Client: The target is the THUMP domain of a probable tRNA sulfurtransferase from Halothermothrix orenii.

Target sequence: NQFIEKLKMVPGIVSLSPTAVCPLDFDSLKETSVKVLKDAINDYPATFKVETRRANKQFPYKSPEVSREIGAHLLRSINTPDHNILTVDVHNPRYTLKIEIRKKNIYVFTRS

Starting antibody Fv, each chain numbered sequentially: VH: EVTLKESGPALVKPTQTLTLTCTFSGFSLTTPKDIIGWIRQPPGKALEWLANIAGDDRKHYNPSLKNRLTISKDTSKNQVVLTMTNMDPVDTATYYCAREETDAFDVWGQGTMVTVSS VL: DIQMTQSPSSLSASVGDRVTITCLASEDKDITAAWYQQKPGKAPKLLIYATDTLQSGVPSRFSGSGSGTDYTLTISSLQPEDFATYYCQQSDYYPFTFGGGTKVEIK

Predicted starting complex, target first:
Amino acid sequence: NQFIEKLKMVPGIVSLSPTAVCPLDFDSLKETSVKVLKDAINDYPATFKVETRRANKQFPYKSPEVSREIGAHLLRSINTPDHNILTVDVHNPRYTLKIEIRKKNIYVFTRS
Amino acid sequence: EVTLKESGPALVKPTQTLTLTCTFSGFSLTTPKDIIGWIRQPPGKALEWLANIAGDDRKHYNPSLKNRLTISKDTSKNQVVLTMTNMDPVDTATYYCAREETDAFDVWGQGTMVTVSS
Amino acid sequence: DIQMTQSPSSLSASVGDRVTITCLASEDKDITAAWYQQKPGKAPKLLIYATDTLQSGVPSRFSGSGSGTDYTLTISSLQPEDFATYYCQQSDYYPFTFGGGTKVEIK
């Protein structure tokens, strides 16, 4: 994945997951985000945040909206009422789920 | 042809609630891409964004005015309604509704001047 | 919030002049800029969206450019009908914000 290899050459990046690709819709993004974050986390409890870059301005949701909705979905999908193993930390997250919305596809990956 | 037109009172007393209606034609406000916003401009001053509403009923408000603004739509009437509580003379401005397309307001109403005074 | 700082606040120019108006975003968040023209007593008119895309029906003497924090509107050869106030705007991040305006006057 050439996109991931270019990011690994940037100072300050410790590790990246393989990049997942999904269609331009929220349901696909939700499903893909859960899979990507679950695959990346190796120890619980864990903290995360979601960062979204909207390169495709035709996509009807702005970056902060996407980040908020996907963050909430991840919390609901990974936690249970009795077992709160994932929490949001916008300042010092252990994992950052990165979302890049492009013209044809959405790319999803993590940084830790 | 896409058009929007603002309607509402020209004069409002301090503390009253302003209700403005945007009547539009030539497009539908039914999908997440369909967005109408409200912008105001005090006399001789810059533009200030107030709120928007999308066809899927997503709503956003300028946080500096958040507790004072309510936006709603009636798609059967092709109308968007903005209410603003506790009006003050500093709220005197021309109020516009406009369609948002590709992160820009591509079609604007003519505007309606609202004066707030005793 | 992303503030858009526009300069100059006013300028005087002659017909035929090349005019450049600058807008600075307070944060580098990969925004795009829109540019509007407003004449007295009229609603704003969209000129440029997505930083460099000319709105349909707008003369080709208008152009936009920029990235990061720096965005510009250029009028390559000013015409009599171009004397107006110009505003930049970002609508990538809430709240949407406009620049303070640049009044272009006849010299």
């Amino acid at each position: 994945n050439q996109f991931i290899e270019k990011l690994k050459m940037v100072p300050g990046i410790v590790s990246l997951s393989p990049t997942a690709v999904c269609p331009l819709d929220f349901d696909s993004l939700k499903e893909t985000s859960v899979k990507v974050l679950k695959d990346a986390i190796n120890d619980y409890p864990a903290t995360f945040k979601v960062e979204t870059r909207r390169a495709n301005k035709q996509f009807p949701y702005k970056s902060p909206e996407v980040s908020r909705e996907i963050g909430a979905h991840l919390l609901r999908s990974i936690n249970t009422p009795d077992h709160n193993i994932l929490t949001v930390d916008v300042h010092n997250p252990r994992y950052t789920l990165k979302i890049e919305i492009r013209k044809k596809n959405i790319y999803v990956f993590t940084r830790s | 042809e896409v058009t929007l037109k603002e309607s509402g009172p020209a004069l409002v007393k301090p503390t009253q609630t302003l209700t403005l209606t945007c009547t539009f034609s030539g497009f539908s406000l039914t999908t997440p891409k369909d967005i109408i916003g409200w912008i105001r401009q005090p006399p001789g001053k810059a533009l200030e964004w107030l709120a928007n509403i999308a066809g899927d009923d997503r709503k956003h408000y300028n946080p500096s005015l958040k507790n004072r603004l309510t936006i709603s739509k009636d798609t059967s009437k092709n109308q968007v309604v903005l209410t603003m509580t506790n009006m003050d003379p500093v709220d005197t401005a021309t109020y516009y509704c406009a369609r948002e397309e590709t992160d820009a307001f591509d079609v604007w109403g003519q505007g309606t001047m609202v004066t707030v005074s005793s | 919030d992303i503030q858009m700082t526009q300069s100059p606040s006013s300028l005087s120019a002659s017909v035929g002049d090349r005019v450049t108006i600058t807008c600075l975003a307070s944060e580098d968040k990969d925004i795009t800029a829109a540019w509007y023209q407003q004449k007295p007593g009229k609603a704003p008119k969209l000129l440029i969206y997505a930083t460099d895309t000319l709105q349909s029906g707008v003369p080709s003497r208008f152009s936009g450019s920029g990235s990061g924090t720096d965005y510009t509107l250029t009028i390559s050869s000013l015409q009599p009908e171009d004397f107006a106030t110009y505003y930049c705007q970002q609508s990538d991040y809430y709240p949407f914000t406009f620049g303070g305006g640049t009044k272009v006057e006849i010299k």

Consultant: All structures and binding effects here are computed predictions, not experimental measurements.

Client: The first candidate is heavy-chain R58I/T102Q/D103L. Arg58 contacts target Pro60, Tyr61 and Glu65; Thr102 grazes target Lys57 and Gln58; Asp103 salt-bridges target Arg54 and Lys62. Is this change neutral for binding?

Consultant: No, it's predicted to be detrimental. No reliable pose emerges, plausibly because hydrophobic side chains cannot replace the salt bridges.

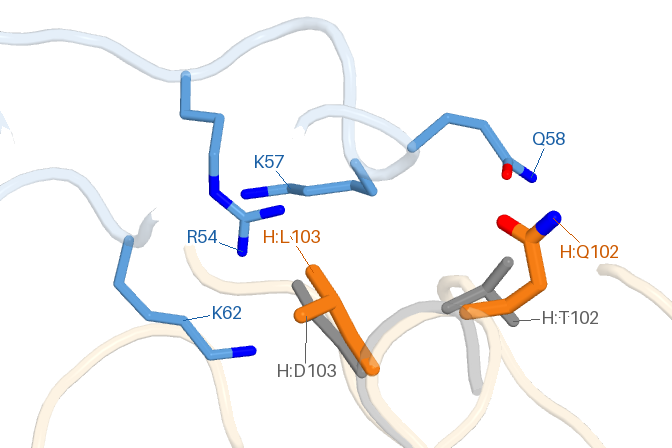
Heavy-chain T102Q/D103L overlaid on the template's pose, with old side chains gray, new ones orange, and target Arg54, Lys57, Gln58 and Lys62 blue. Only one of the repeated predictions is pictured each time, with dashes for its possible hydrogen bonds; only those that persist from model to model count as bonds in the text.

Client: Suppose heavy-chain R58L and light-chain Y94E are introduced. The arginine salt-bridges target Glu65; the tyrosine rests against target Lys62 and Glu65. What happens to binding?

Consultant: It is expected to weaken. The pose is uncertain, but a new carboxylate might repel target Glu65 just as its positive partner disappears.

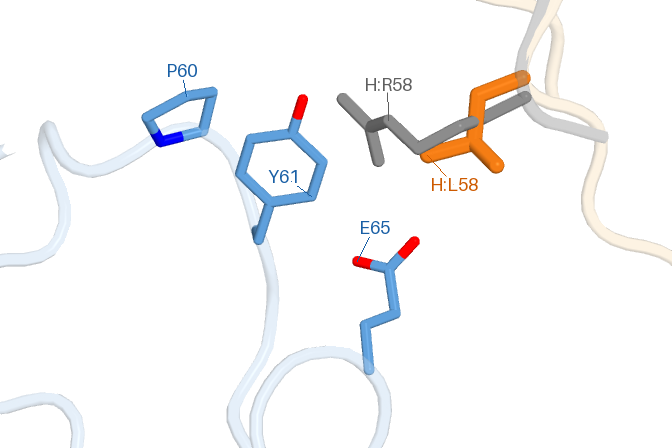
Heavy-chain R58L overlaid near target Pro60, Tyr61 and Glu65.

Client: Light-chain Ser91 hydrogen-bonds through its backbone to target Lys62, which light-chain Phe96 also touches. Is S91A/F96E an upgrade over the template, our best design so far?

Consultant: Yes, a predicted upgrade, and it becomes the template. Ala91 keeps the bond, while Glu96 only brushes the lysine. Nearby negative charge may help, though neither replacement is isolated.

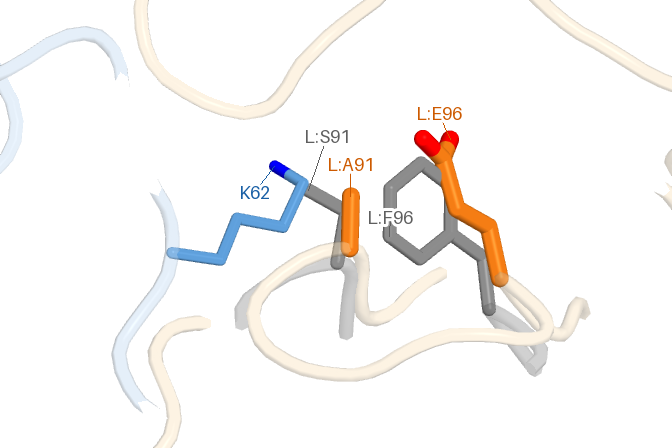
Light-chain S91A/F96E beside target Lys62.

Client: Heavy-chain Asp56 and Thr102 hydrogen-bond to target Tyr61 and Gln58, respectively, and heavy-chain Asp103 retains its salt bridges. True or false: D56M/T102S/D103Q weakens binding.

Consultant: True, predicted binding is much weaker, with no dependable pose. Losing the charge facing target Arg54 and Lys62 probably contributes.

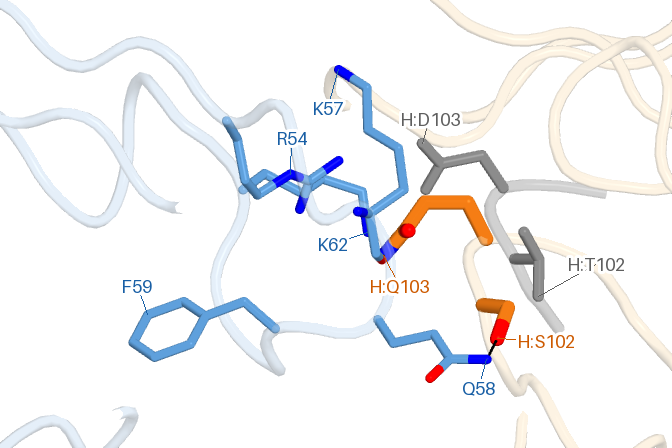
Heavy-chain T102S/D103Q near target Arg54, Lys57, Gln58 and Lys62.

Client: Heavy-chain Thr30 has no stable contact; light-chain Ala91 bonds to target Lys62. Is the interaction reinforced by heavy-chain T30S with light-chain A91S?

Consultant: No, it's modelled as undermined. Ser30 still lacks stable contacts and Ser91 keeps the backbone bond, so the contacts don't explain the loss.

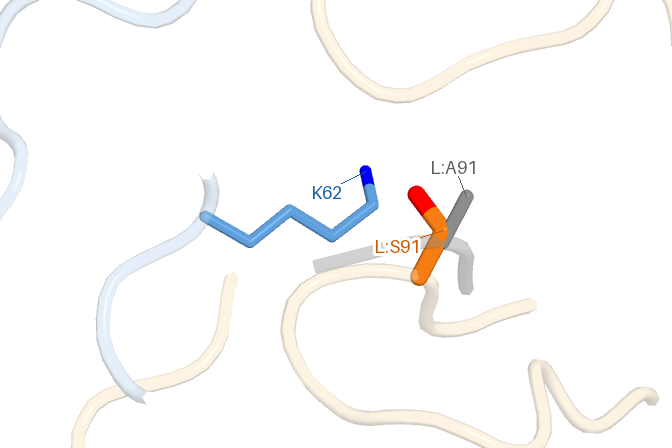
Light-chain A91S beside target Lys62.

Client: Light-chain Ala91 bonds to target Lys62, its neighbor Asp92 salt-bridges target Arg54 and Lys57, and light-chain Tyr93 touches target Pro64. Is binding lower or higher after A91Y/D92R/Y93I?

Consultant: Far lower in the prediction, with the pose unresolved. Arginine probably repels the basic residues that aspartate attracts.

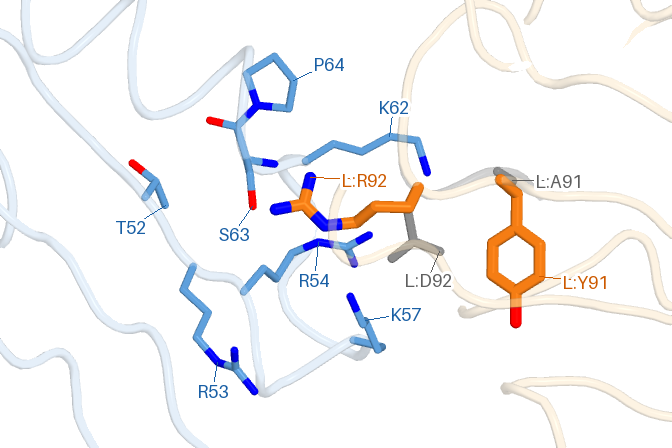
Light-chain A91Y/D92R overlaid near target Arg54, Lys57 and Lys62.

Client: Heavy-chain Pro32 lies against target Pro60 and Tyr61; light-chain Asp92 pairs with target Arg54 and Lys57. Is P32E/D92Q neutral for binding?

Consultant: No, it's computed to be severely detrimental. No pose is trustworthy, but glutamine cannot form salt bridges, and losing proline's packing may add to the cost.

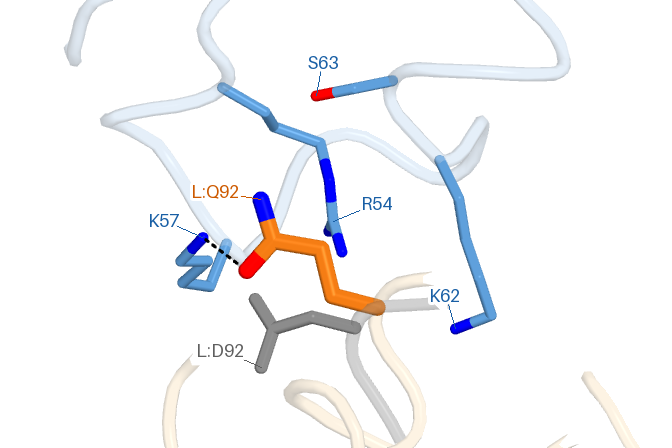
Light-chain D92Q near target Arg54, Lys57, Lys62 and Ser63.

Client: Suppose heavy-chain K33H/R58G/T102L is introduced. The lysine touches target Pro60, the arginine target Pro60, Tyr61 and Glu65, and the threonine target Lys57 and Gln58. What happens?

Consultant: Predicted binding weakens greatly, leaving the placement uncertain. Glycine offers nothing in place of arginine's side chain, which is one likely cause.

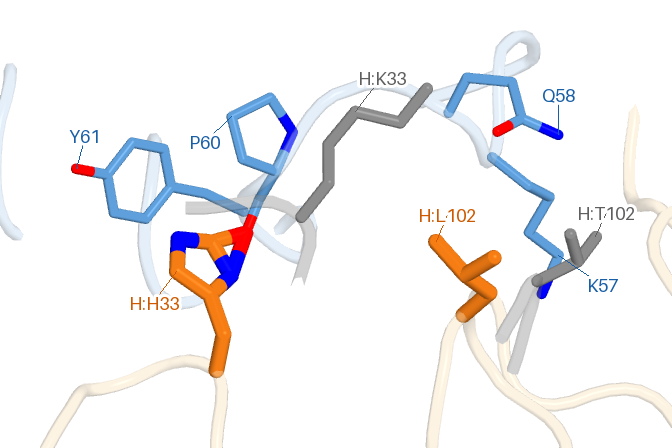
Heavy-chain K33H/T102L near target Lys57, Gln58, Pro60 and Tyr61.

Client: Take heavy-chain R58Y with light-chain A91W/Y93F. The old residues' contacts include target Glu65, Lys62 and Pro64, respectively. Is this an upgrade?

Consultant: No, a large predicted downgrade, without a convincing pose. Tyrosine lacks arginine's charge, and tryptophan may crowd the space around target Lys62.

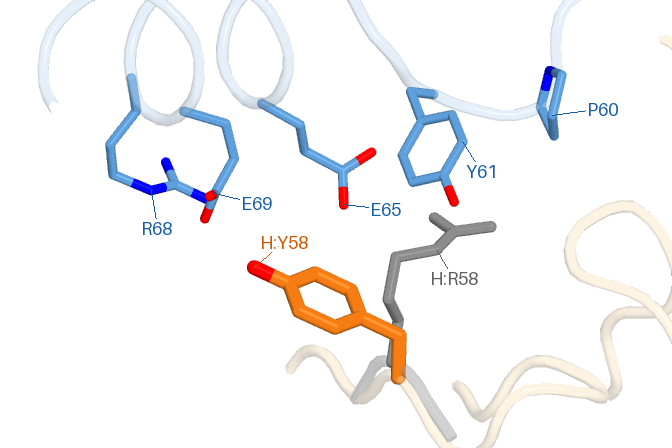
Heavy-chain R58Y overlaid near target Pro60, Tyr61 and Glu65.

Client: Heavy-chain Asp103 pairs with target Arg54 and Lys62; light-chain Tyr94 meets target Lys62 and Glu65. True or false: D103E/Y94W makes a weaker binder.

Consultant: True, it's modelled as far weaker, with no settled pose. Charge and aromatic character survive, so the larger side chains may simply fit poorly.

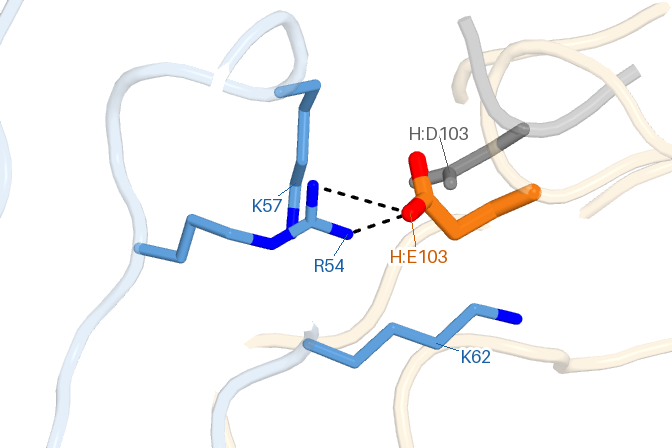
Heavy-chain D103E near target Arg54, Lys57 and Lys62.

Client: Heavy-chain Arg58 salt-bridges target Glu65, as light-chain Asp30 does target Arg53. Is the interaction reinforced by R58K/D30S?

Consultant: No, it's predicted to be badly undermined, and the pose is unclear. Lysine may not reproduce the bonding of arginine's flat guanidinium group, and serine gives up a charge pair.

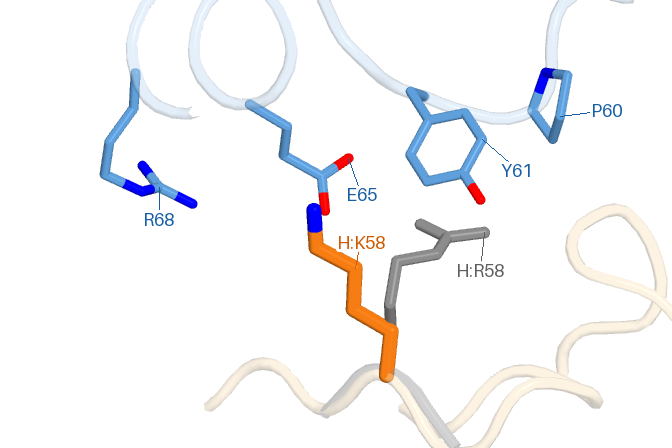
Heavy-chain R58K overlaid near target Pro60, Tyr61 and Glu65.

Client: Heavy-chain Asp103 and light-chain Asp92 share target Arg54 and pair with target Lys62 and Lys57, respectively. Is binding lower or higher after D103W/D92K?

Consultant: Much lower, as computed, with no reliable placement. Removing both acids and adding a positive charge probably conflicts with this basic patch.

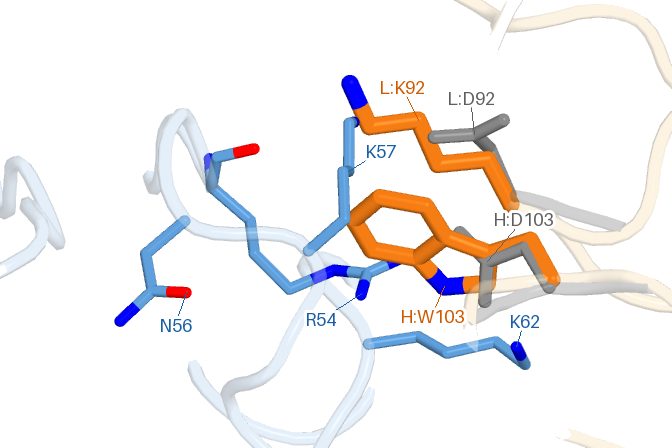
Heavy-chain D103W and light-chain D92K overlaid near target Arg54, Lys57 and Lys62.

Client: Heavy-chain Ile35 has no lasting contact, while heavy-chain His60 touches and hydrogen-bonds to target Glu65. Is I35Y/H60N a neutral change?

Consultant: No, it's predicted to be highly beneficial, and this candidate becomes the template. Tyr35 nestles against target Lys62 and Glu65, hydrogen-bonding to the latter, and Asn60 bonds to target Glu65 and Arg68. The light chain also gains contacts with target Lys57, Ser63 and Pro64. Together, the replacements seem to fill space and extend the polar network.

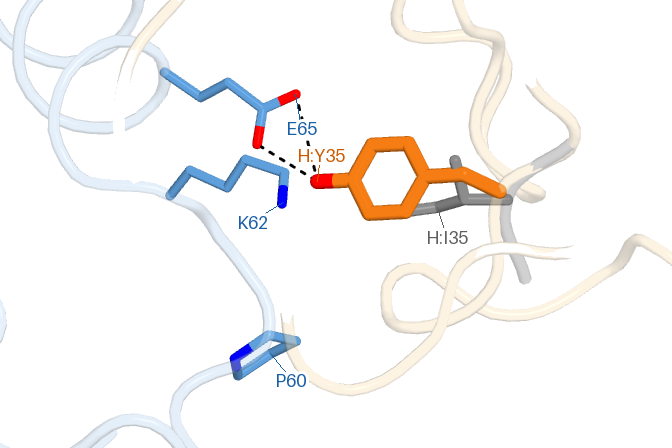
Heavy-chain I35Y near target Pro60, Lys62 and Glu65, with the old binder overlaid on the new pose.

Client: Suppose light-chain D92T/Y93R is introduced. The aspartate salt-bridges target Arg54 and Lys57; the tyrosine now covers target Ser63 and Pro64. What happens?

Consultant: Binding is expected to weaken sharply. Thr92 only skims the target, while Arg93 touches target Pro64 and hydrogen-bonds to the backbone of target Thr52. That bond apparently cannot repay the lost salt bridges.

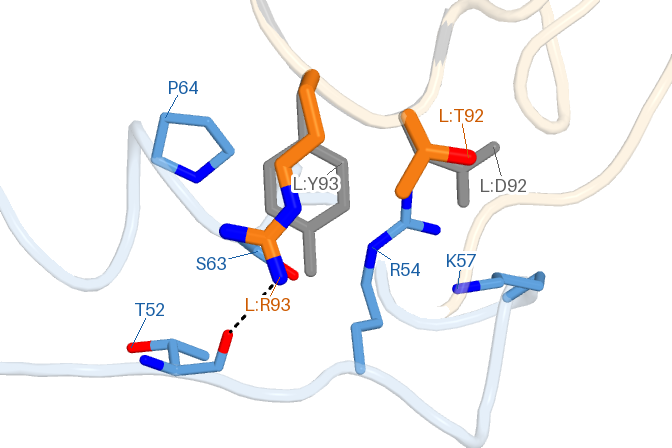
Light-chain D92T/Y93R near target Thr52, Arg54, Lys57 and Pro64.

Client: Consider heavy-chain P32I/N60R with light-chain A91E. The proline touches target Pro60 and Tyr61, the asparagine bonds to target Glu65 and Arg68, and the alanine to target Lys62. Is this an upgrade?

Consultant: No, a steep predicted downgrade, with an uncertain pose. The new arginine might repel target Arg68, and glutamate may be too large for alanine's place.

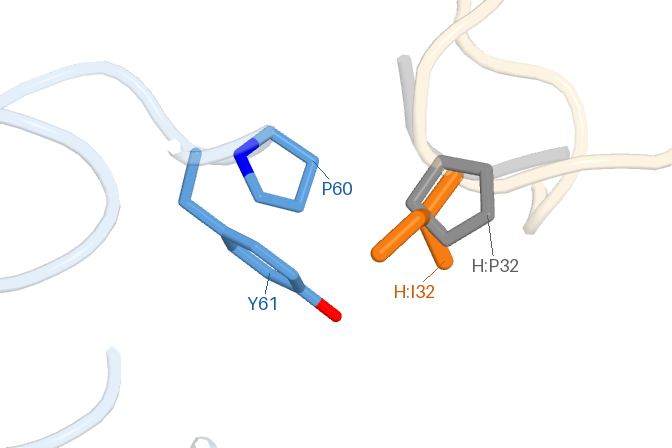
Heavy-chain P32I overlaid near target Pro60 and Tyr61.

Client: Heavy-chain Arg58 and Glu100 salt-bridge target Glu65 and Lys62, respectively; light-chain Thr32 touches target Lys57. True or false: R58I/E100R/T32L weakens binding.

Consultant: True, modelled binding falls greatly and no clear pose remains. Both charge pairs are presumably lost, with repulsion added at target Lys62.

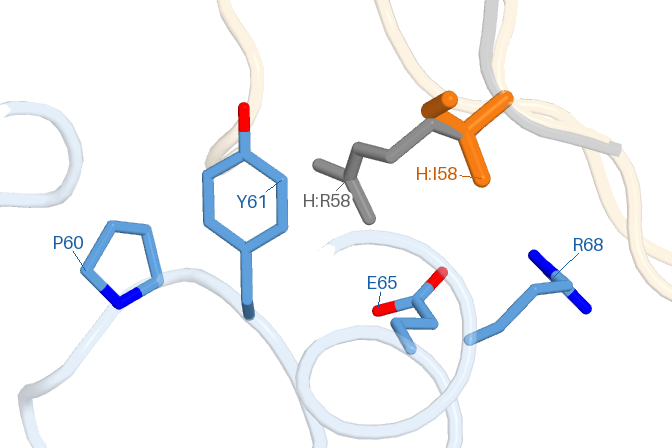
Heavy-chain R58I overlaid near target Tyr61 and Glu65.

Client: Heavy-chain Arg58 lies against target Tyr61 and Glu65; light-chain Ala91 bonds to target Lys62. Is the interaction reinforced by R58H/A91W?

Consultant: No, it's predicted to be heavily undermined, without a dependable pose. Histidine is shorter and mostly uncharged, and tryptophan may again be too bulky.

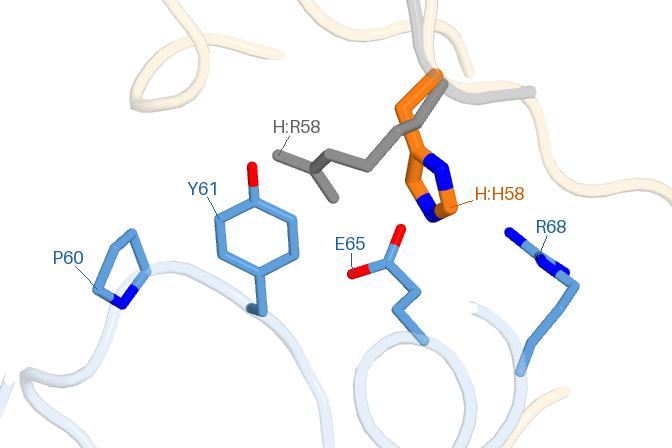
Heavy-chain R58H overlaid near target Tyr61 and Glu65.

Client: Take heavy-chain T31S/D56N with light-chain Y94F. The threonine lacks stable contacts, the aspartate hydrogen-bonds to target Tyr61, and the tyrosine touches target Lys62, Pro64 and Glu65, hydrogen-bonding to that glutamate. Is binding lower or higher?

Consultant: Higher in the prediction, so all three are kept. Ser31 stays uninvolved, Asn56 preserves the bond, and Phe94 keeps the packing without the hydroxyl. Heavy-chain Arg58 regains a hydrogen bond to the backbone of target Pro60, and heavy-chain Asn60 settles against target Glu65. A closer fit may explain the gain, but no single replacement can be credited.

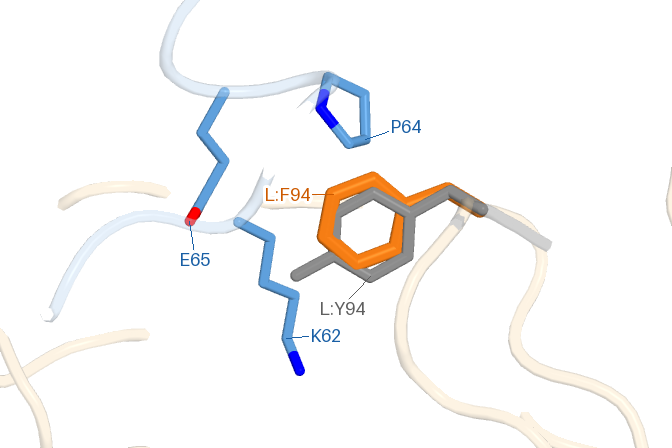
Light-chain Y94F near target Lys62, Pro64 and Glu65.

Client: Which design is best overall?

Consultant: That candidate, predicted to bind far better than the start and with a confidently modelled interface. It carries heavy-chain T31S/I35Y/D56N/H60N and light-chain S91A/Y94F/F96E.

Its sequence: VH: EVTLKESGPALVKPTQTLTLTCTFSGFSLTSPKDYIGWIRQPPGKALEWLANIAGNDRKNYNPSLKNRLTISKDTSKNQVVLTMTNMDPVDTATYYCAREETDAFDVWGQGTMVTVSS VL: DIQMTQSPSSLSASVGDRVTITCLASEDKDITAAWYQQKPGKAPKLLIYATDTLQSGVPSRFSGSGSGTDYTLTISSLQPEDFATYYCQQADYFPETFGGGTKVEIK

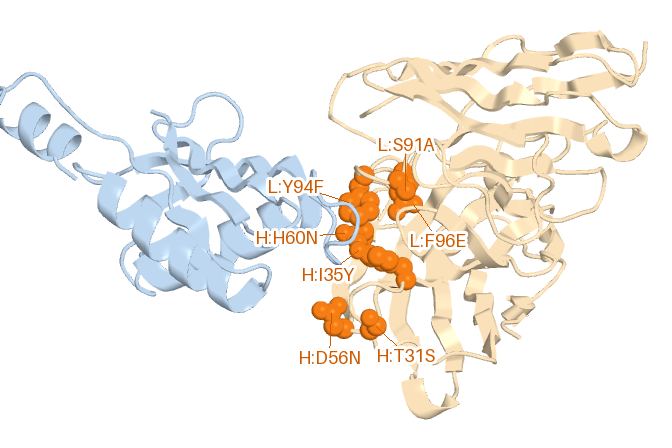
The final complex, with the target pale blue, the binder pale orange and the replaced side chains as orange spheres.

Client: What does this target want from a binder?

Consultant: The predictions favor acids facing target Arg53, Arg54, Lys57 and Lys62, supplied by light-chain Asp30 and Asp92 and heavy-chain Glu100 and Asp103. Around target Tyr61, Glu65 and Arg68, they favor heavy-chain Arg58 supported by the hydrogen-bonding heavy-chain Tyr35, Asn56 and Asn60. Aromatic rings at light-chain 93 and 94 cover target Pro64, and small alanine suits light-chain 91.

Because replacements come in groups, individual effects remain inferences. Still, the predictions argue against removing or reversing those acidic charges, putting bulk at light-chain 91, or replacing heavy-chain Arg58, even with lysine.